# Nanobody variants against a DUF4031 protein

The target is a DUF4031 domain-containing protein from Actinomycetota, and the sequence may cover just one domain.

Target sequence: MTILIDEARWWFDGRKWCHMVSDVSYDELIAFADGLGIPRRGFQGDHYDIPQEYRPDMIAAGAVEVESRELLRRLRGAGLRLSPTERRARTAAAAKNDPD

Starting nanobody: QVQLQESGGGLVQAGGSLRLSCAASGYTDSIVSIAWYRQAPGKEREFVAAINRDGRALYADSVKGRFTISRDNAKNTVYLQMNSLKPEDTAVYYCAARVDRRGRLFDYWGQGTQVTVSS

The predicted pose of the binder on its target:
């Protein structure tokens, strides 16, 4: 299991957020988040946005803390980094295929 | 809201087994995952295992192959079968329910049950 998580530095909607990725596969990332009860709406095509208050749970479950620079390097190195256009396309395709 | 009651803790010799139970009541339909955590004296609370509504289980590396999480949906109860116990498994074990309500996550915690593994 190679789930990576960075520091919670991004402010949105009154909360700090961090990024969580897998350097193995999107399926590994999704399975990890699902098991911990993180809603699929947090999935942004190649990562999850995780609120600060849940970051300790991800680490406890096996996510490895890395700096944001290293997180991106490993995501790219695994061939899993998407452009903004690609992320939007993947998110749109997932919505069409996901039963409501 | 959601109430959780742990049971099944106790004293056991190394190599032994225990089964913990976490019975949930209240707004149980909103629970998306139930997890076990543990906390030993002087240490931070750590994740042990979780199971989601669909039965997907997740385990901390330190317990994989020794512990099994399962659920009985009819009883709203989650079990943690702990085999091959070691002294380092000694801790207070807590169950927690994660609830997704109106786009926000809430965690509800039980009172904890003591597990002591003697050598």
């Amino acid at each position: 299991m190679t789930i990576l998580i960075d520091e919670a530095r991004w402010w949105f909607d009154g909360r700090k957020w961090c990024h969580m990725v897998s350097d193995v596969s999107y399926d590994e990332l999704i399975a990890f988040a699902d098991g911990l009860g993180i809603p699929r709406r947090g999935f942004q095509g190649d990562h999850y946005d995780i609120p600060q208050e849940y970051r300790p749970d991800m680490i406890a479950a096996g996510a490895v803390e890395v700096e944001s620079r290293e997180l991106l390097r490993r995501l790219r190195g695994a061939g899993l980094r998407l452009s903004p256009t690609e992320r939007r396309a993947r998110t749109a395709a997932a919505a069409k295929n996901d039963p409501d | 809201q959601v109430q959780l009651q742990e049971s099944g803790g106790g004293l056991v010799q190394a190599g032994g087994s225990l089964r913990l139970s976490c019975a949930a009541s209240g707004y149980t339909d909103s629970i998306v995952s139930i997890a076990w955590y543990r906390q030993a004296p002087g240490k931070e609370r750590e994740f042990v295992a979780a199971i989601n509504r669909d039965g997907r289980a997740l385990y901390a590396d330190s317990v994989k192959g020794r512990f099994t999480i399962s659920r009985d949906n009819a009883k709203n109860t989650v079990y943690l079968q702990m085999n091959s116990l070691k002294p380092e498994d000694t801790a207070v074990y807590y169950c927690a329910a994660r609830v997704d309500r109106r786009g926000r996550l809430f965690d509800y915690w039980g009172q904890g049950t003591q597990v002591t593994v003697s050598s």

The site centres on two helical stretches of the target, A31 to L36 and Y54 to A61, and the loop from G37 to P39. It mixes hydrophobic surface and exposed backbone with charged residues, including target R15, R41 and D57.

All structures and binding changes here are computed predictions, not measurements. Numbering is sequential along each chain and follows no antibody scheme. Each variant mutates the best design so far, initially the starting nanobody.

## V32->L

Q: Should V32->L be considered a gain-of-binding variant?

A: Yes, it gains predicted binding and is carried forward. In CDR1, V32 rests against target G37. Leucine keeps that contact and also reaches target P39, so its extra length probably buries more nonpolar surface.

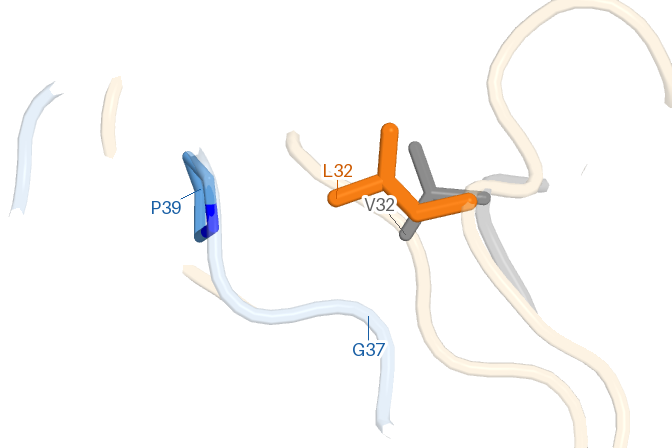
V32->L beside target G37 and P39, with the old side chain gray, the new one orange and target residues blue. Each close-up shows one of several predicted models, with close polar atoms joined by dashes; only those that persist from model to model count as bonds in the text.

## D100->S

Q: If I introduce D100->S, what happens to binding?

A: Predicted binding decreases. D100 in CDR3 forms a salt bridge with target R41, which neutral serine cannot reproduce. That may explain the drop, although the variant cannot be placed reliably on the target.

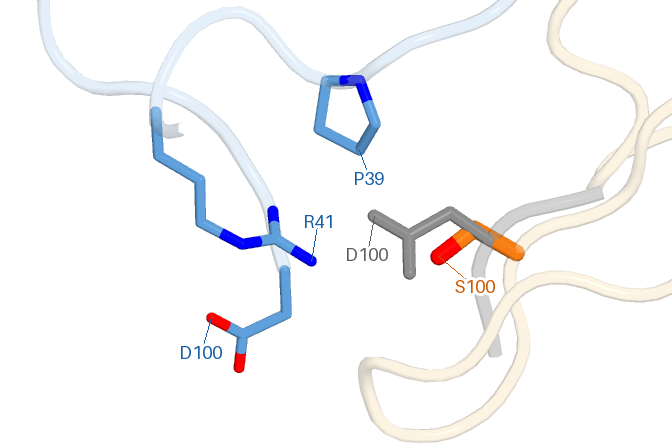
D100->S near target P39 and R41.

## D107->P

Q: How is the thermodynamic favourability of binding affected by D107->P?

A: It is predicted to fall sharply. D107 in CDR3 lies near target D57, another negative charge. Proline removes that pairing but restricts the backbone and may distort the loop. Its own contacts are uncertain.

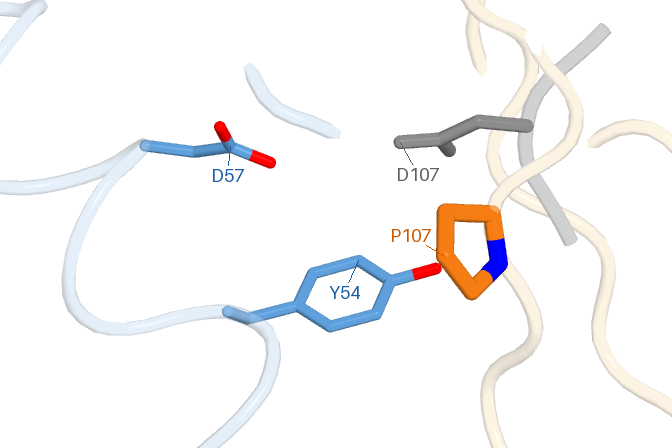
D107->P near target Y54 and D57.

## D100->T

Q: Does D100->T count as a gain-of-binding variant?

A: No, predicted binding is much weaker, and no dependable bound structure emerges. Like serine, threonine offers a hydroxyl where aspartate offers target R41 a negative charge. Its branching may also suit the loop poorly.

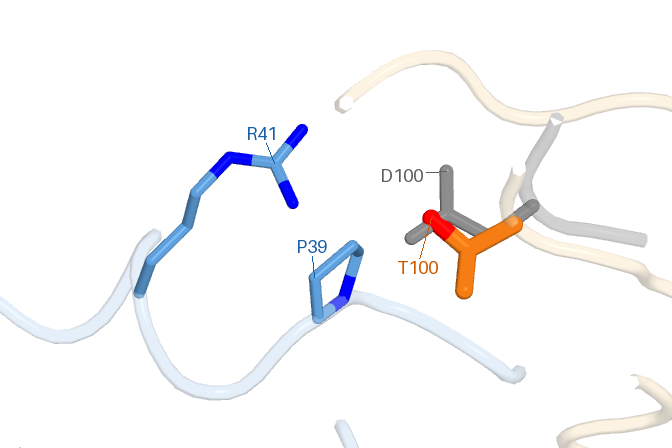
D100->T with target P39 and R41.

## R104->W

Q: Suppose I introduce R104->W. What happens to binding?

A: Modelled binding decreases. R104 in CDR3 sits close to target R15, so removing its positive charge might seem helpful. The position of the bulky tryptophan is uncertain, and the contacts do not explain the loss.

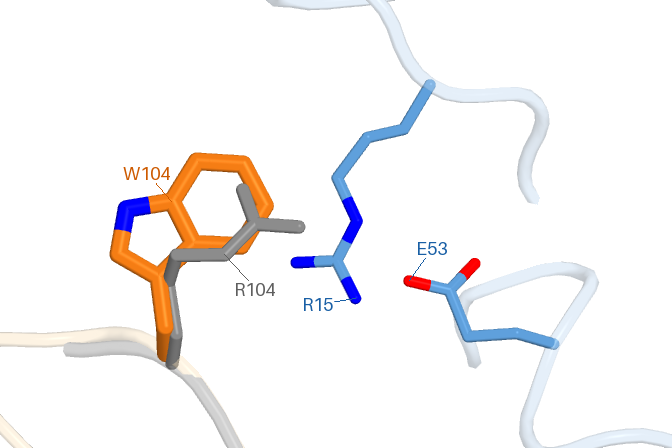
R104->W near target R15 and E53.

## R104->L

Q: How does R104->L affect the favourability of binding?

A: It goes down in the prediction. Leucine removes the like charge beside target R15 but only grazes that residue. With two hydrophobic replacements faring worse, this position may prefer a long, polar side chain.

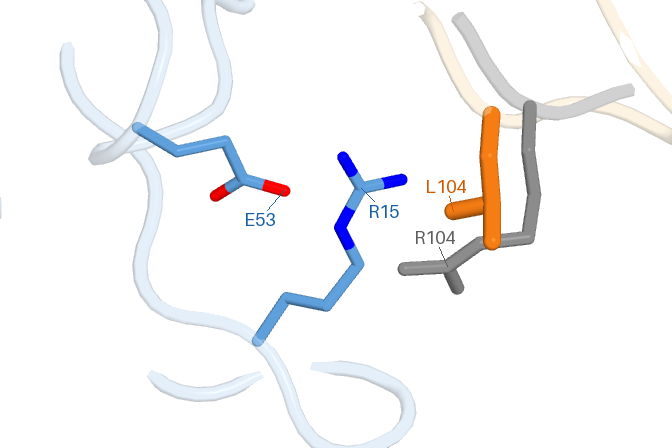
R104->L with target R15 and E53.

## R56->I

Q: Should R56->I be considered a gain-of-binding variant?

A: Yes, computed binding improves, and I56 joins L32 in the best design so far. Both arginine and isoleucine at this CDR2 position lie against target A31. A compact hydrophobic side chain plausibly suits that methyl group better than a flexible, charged one.

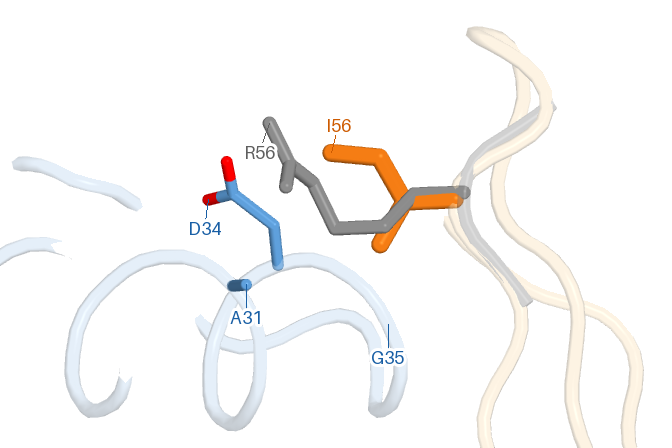
R56->I beside target A31, D34 and G35.

## L32->I

Q: What happens to binding if I introduce L32->I?

A: It is predicted to decrease. Isoleucine still meets target G37 but misses P39, probably because, like valine, it branches next to the backbone. Nanobody S33 also loses its packing against target L36, as does nanobody I56 against target A31.

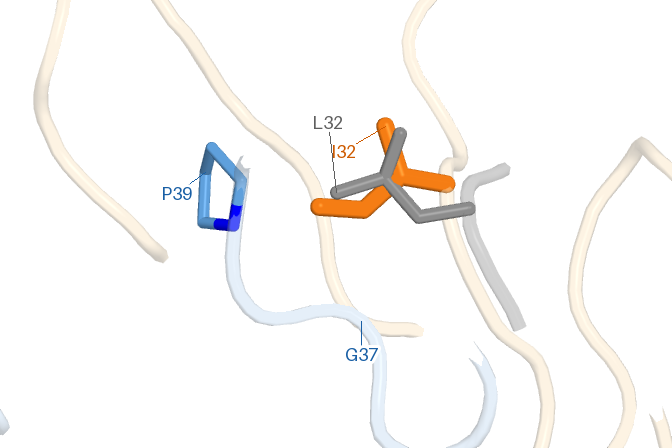
L32->I beside target G37 and P39.

## A50->L

Q: How is the thermodynamic favourability of binding affected by A50->L?

A: It drops steeply in the model. A50 in CDR2 only brushes target G35 and L36, but light contact need not mean spare room. Leucine may crowd the interface, though there is no reliable structure to confirm this.

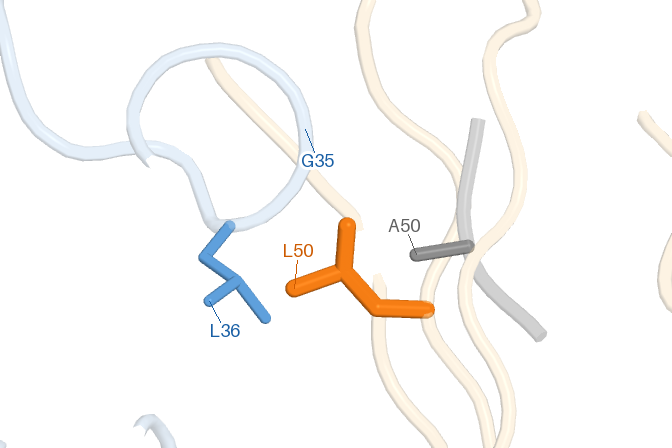
A50->L near target G35 and L36.

## D100->N

Q: Is D100->N a gain-of-binding variant?

A: No, it loses much of its predicted binding, and its placement is uncertain. Asparagine nearly matches aspartate in shape but cannot form the salt bridge to target R41. Together with serine and threonine, it suggests that the negative charge matters.

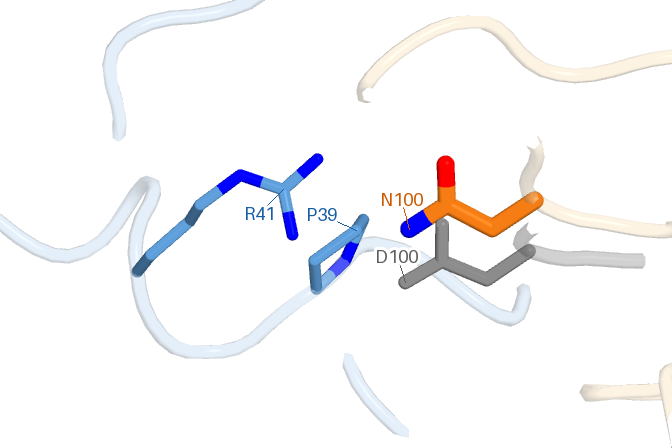
D100->N near target P39 and R41.

## D107->Y

Q: If I introduce D107->Y, what happens to binding?

A: Predicted binding decreases greatly. Tyrosine, like proline, removes the negative charge near target D57 yet yields no trustworthy complex. Aspartate may support the shape of CDR3 in a way the interface contacts do not reveal.

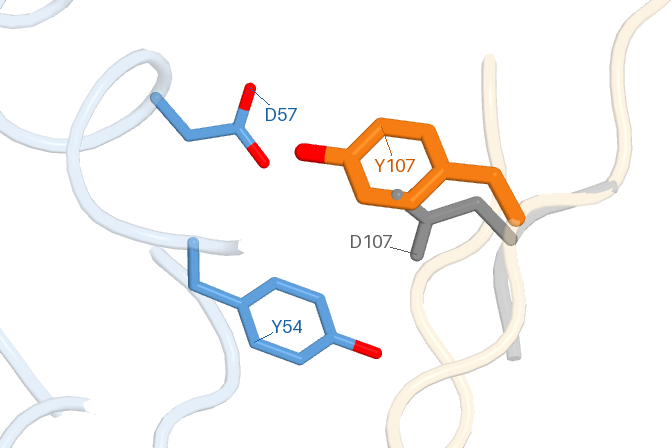
D107->Y laid onto the earlier design's pose, near target Y54 and D57.

## L105->R

Q: How does L105->R affect the favourability of binding?

A: It is computed to fall a long way. L105 in CDR3 nestles against target P39 and Y54, with a backbone hydrogen bond to the latter. Arginine's contacts are unresolved, but its charge probably suits this nonpolar patch poorly, especially with target R15 and R41 nearby.

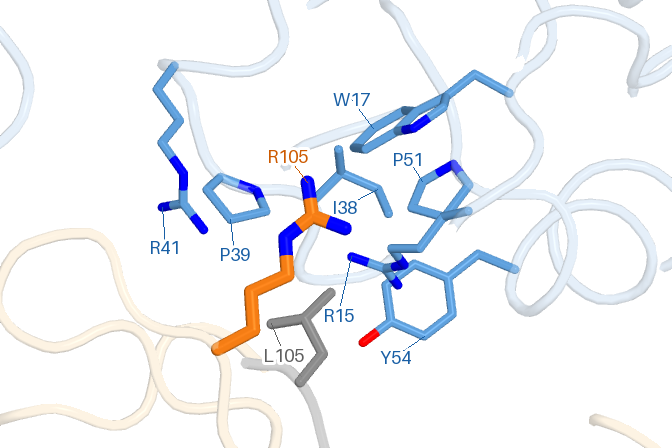
L105->R among target R15, I38, P39, R41 and Y54.

## N52->H

Q: Should N52->H be considered a gain-of-binding variant?

A: No, predicted binding is about the same, so N52 stays in CDR2. Histidine still touches target D34 but loses asparagine's hydrogen bond to its backbone, and nanobody S33 stops packing against target L36. That hydrogen bond appears dispensable, at least with histidine here.

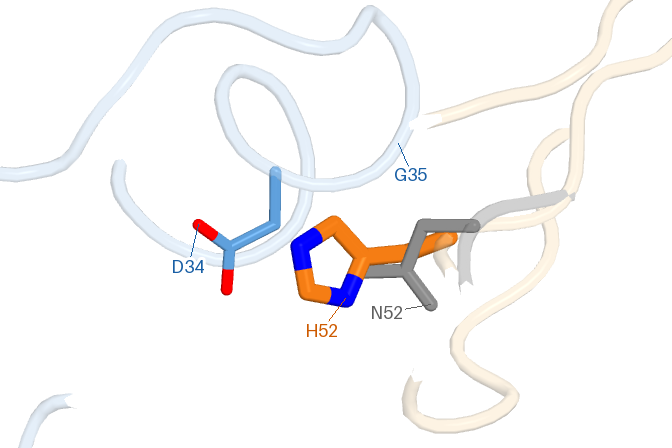
N52->H beside target D34 and G35.

## L105->W

Q: Suppose I introduce L105->W. What happens to binding?

A: Modelled binding decreases. Tryptophan touches target I38 and P51 as well as P39 and Y54, but the backbone hydrogen bond to Y54 disappears. Nanobody Y37, L58 and D100 gain packing against target D57, A61 and P39 respectively, and nanobody D107 no longer sits close to target D57. The large ring may displace the loop backbone at a cost these changes cannot repay.

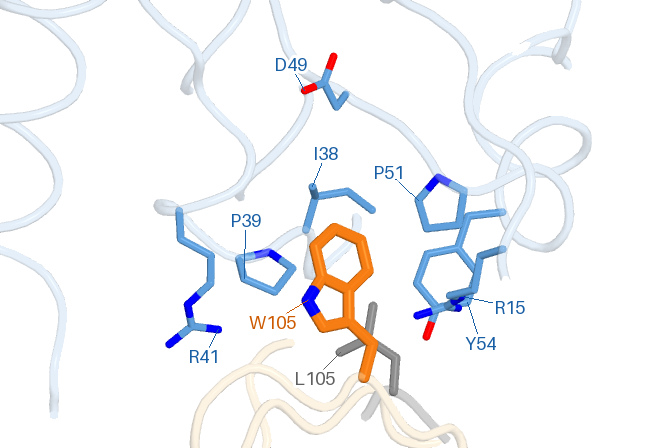
L105->W among target I38, P39, P51 and Y54.

## L32->H

Q: How is the thermodynamic favourability of binding affected by L32->H?

A: It is predicted to go down sharply. Leucine covers target G37 and P39, whereas histidine cannot be positioned with confidence. A rigid, polar ring is probably a poor match for that small nonpolar surface.

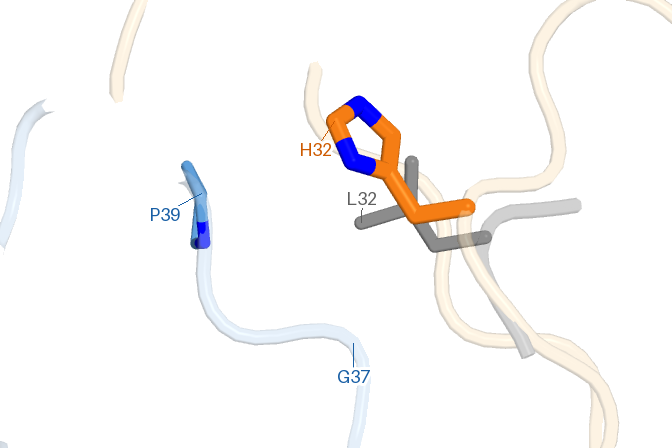
L32->H near target G37 and P39.

## L105->A

Q: Does L105->A count as a gain-of-binding variant?

A: Yes, it gains predicted binding and is kept alongside L32 and I56. Alanine preserves the contacts with target P39 and Y54, including the backbone hydrogen bond. Nanobody R104 gains a salt bridge to target D13, nanobody Y37 now presses against target D57, and the charge of nanobody D107 is no longer close to that residue. The smaller side chain may let CDR3 settle more favourably, even though nanobody D100 loses its salt bridge to target R41.

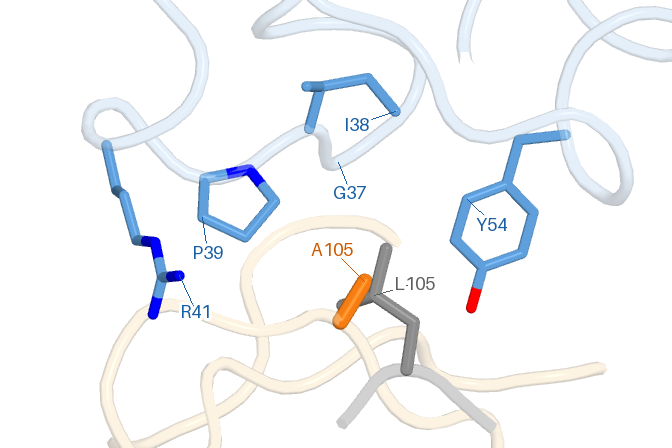
L105->A among target G37, I38, P39, R41 and Y54.

## S33->A

Q: What happens to binding if I introduce S33->A?

A: Computed binding decreases greatly. S33 in CDR1 hydrogen-bonds to the backbone of target G35 and rests against target L36. Alanine lacks the hydroxyl and merely skims target G35, L36 and G37, while nanobody I56 loses contact with target A31. The hydroxyl probably anchors this side of the interface.

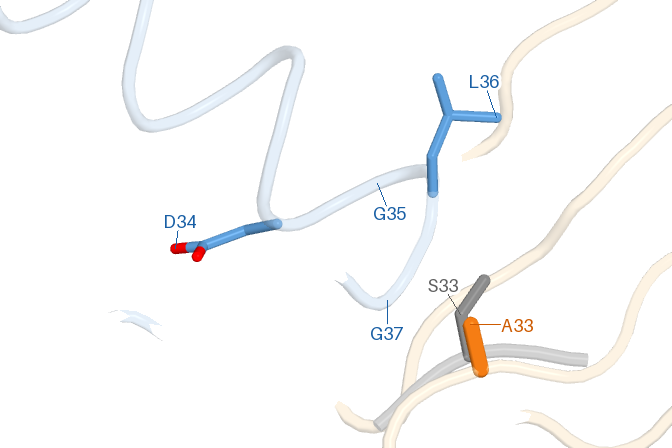
S33->A beside target D34, G35, L36 and G37.

## R104->T

Q: How does R104->T affect the favourability of binding?

A: It goes down in the prediction, so R104 stays. Arginine now forms a salt bridge with target D13, despite the nearby positive charges of target R15 and R41. Threonine makes only glancing contact with target R15 and P39. The lost bridge may contribute, but arginine also outranks tryptophan and leucine in a design without it.

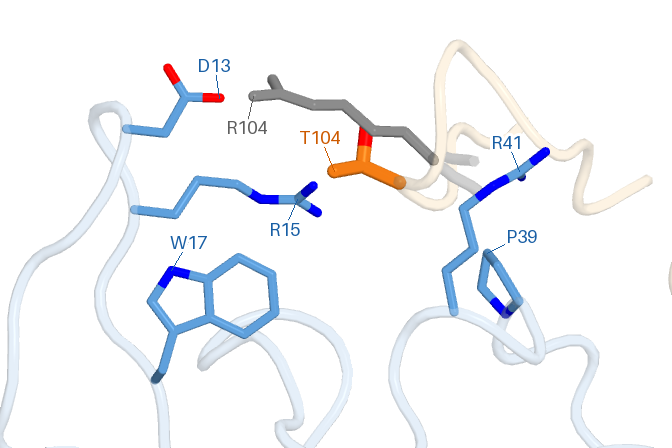
R104->T near target D13, R15, P39 and R41.

## What the target wants from a binder

The best design overall carries V32->L/R56->I/L105->A. Its predicted binding is far better than that of the starting nanobody, and its interface is modelled with moderate confidence.

Final sequence: QVQLQESGGGLVQAGGSLRLSCAASGYTDSILSIAWYRQAPGKEREFVAAINRDGIALYADSVKGRFTISRDNAKNTVYLQMNSLKPEDTAVYYCAARVDRRGRAFDYWGQGTQVTVSS

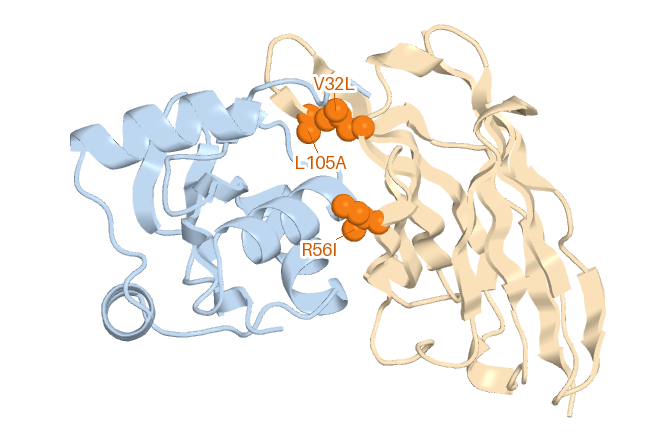
The final complex, with the target pale blue, the nanobody pale orange and the side chains of V32->L/R56->I/L105->A as orange spheres.

The predictions favour nonpolar side chains of closely matched size: leucine at 32 to reach target P39, isoleucine at 56 against target A31, and alanine at 105 against target P39 and Y54. Nanobody F47 and L58, neither varied here, cover the hydrophobic surface around target L36.

They also favour specific polar anchors, particularly the S33 hydroxyl on the backbone of target G35 and, apparently, the backbone hydrogen bond from position 105 to target Y54. Nanobody Y37 and R98, also unvaried, engage target D57 through a hydrogen bond and a salt bridge respectively. Position 52 accepts asparagine or histidine. In CDR3, D100, R104 and D107 outrank every replacement tried, although the final model lacks the salt bridge from D100.

The predictions disfavour added bulk at nanobody positions 50 and 105, isoleucine or histidine in place of L32, and loss of the hydroxyl at 33. They also caution against removing a charge merely because a like charge lies nearby, or choosing a side chain simply because it touches more of the target.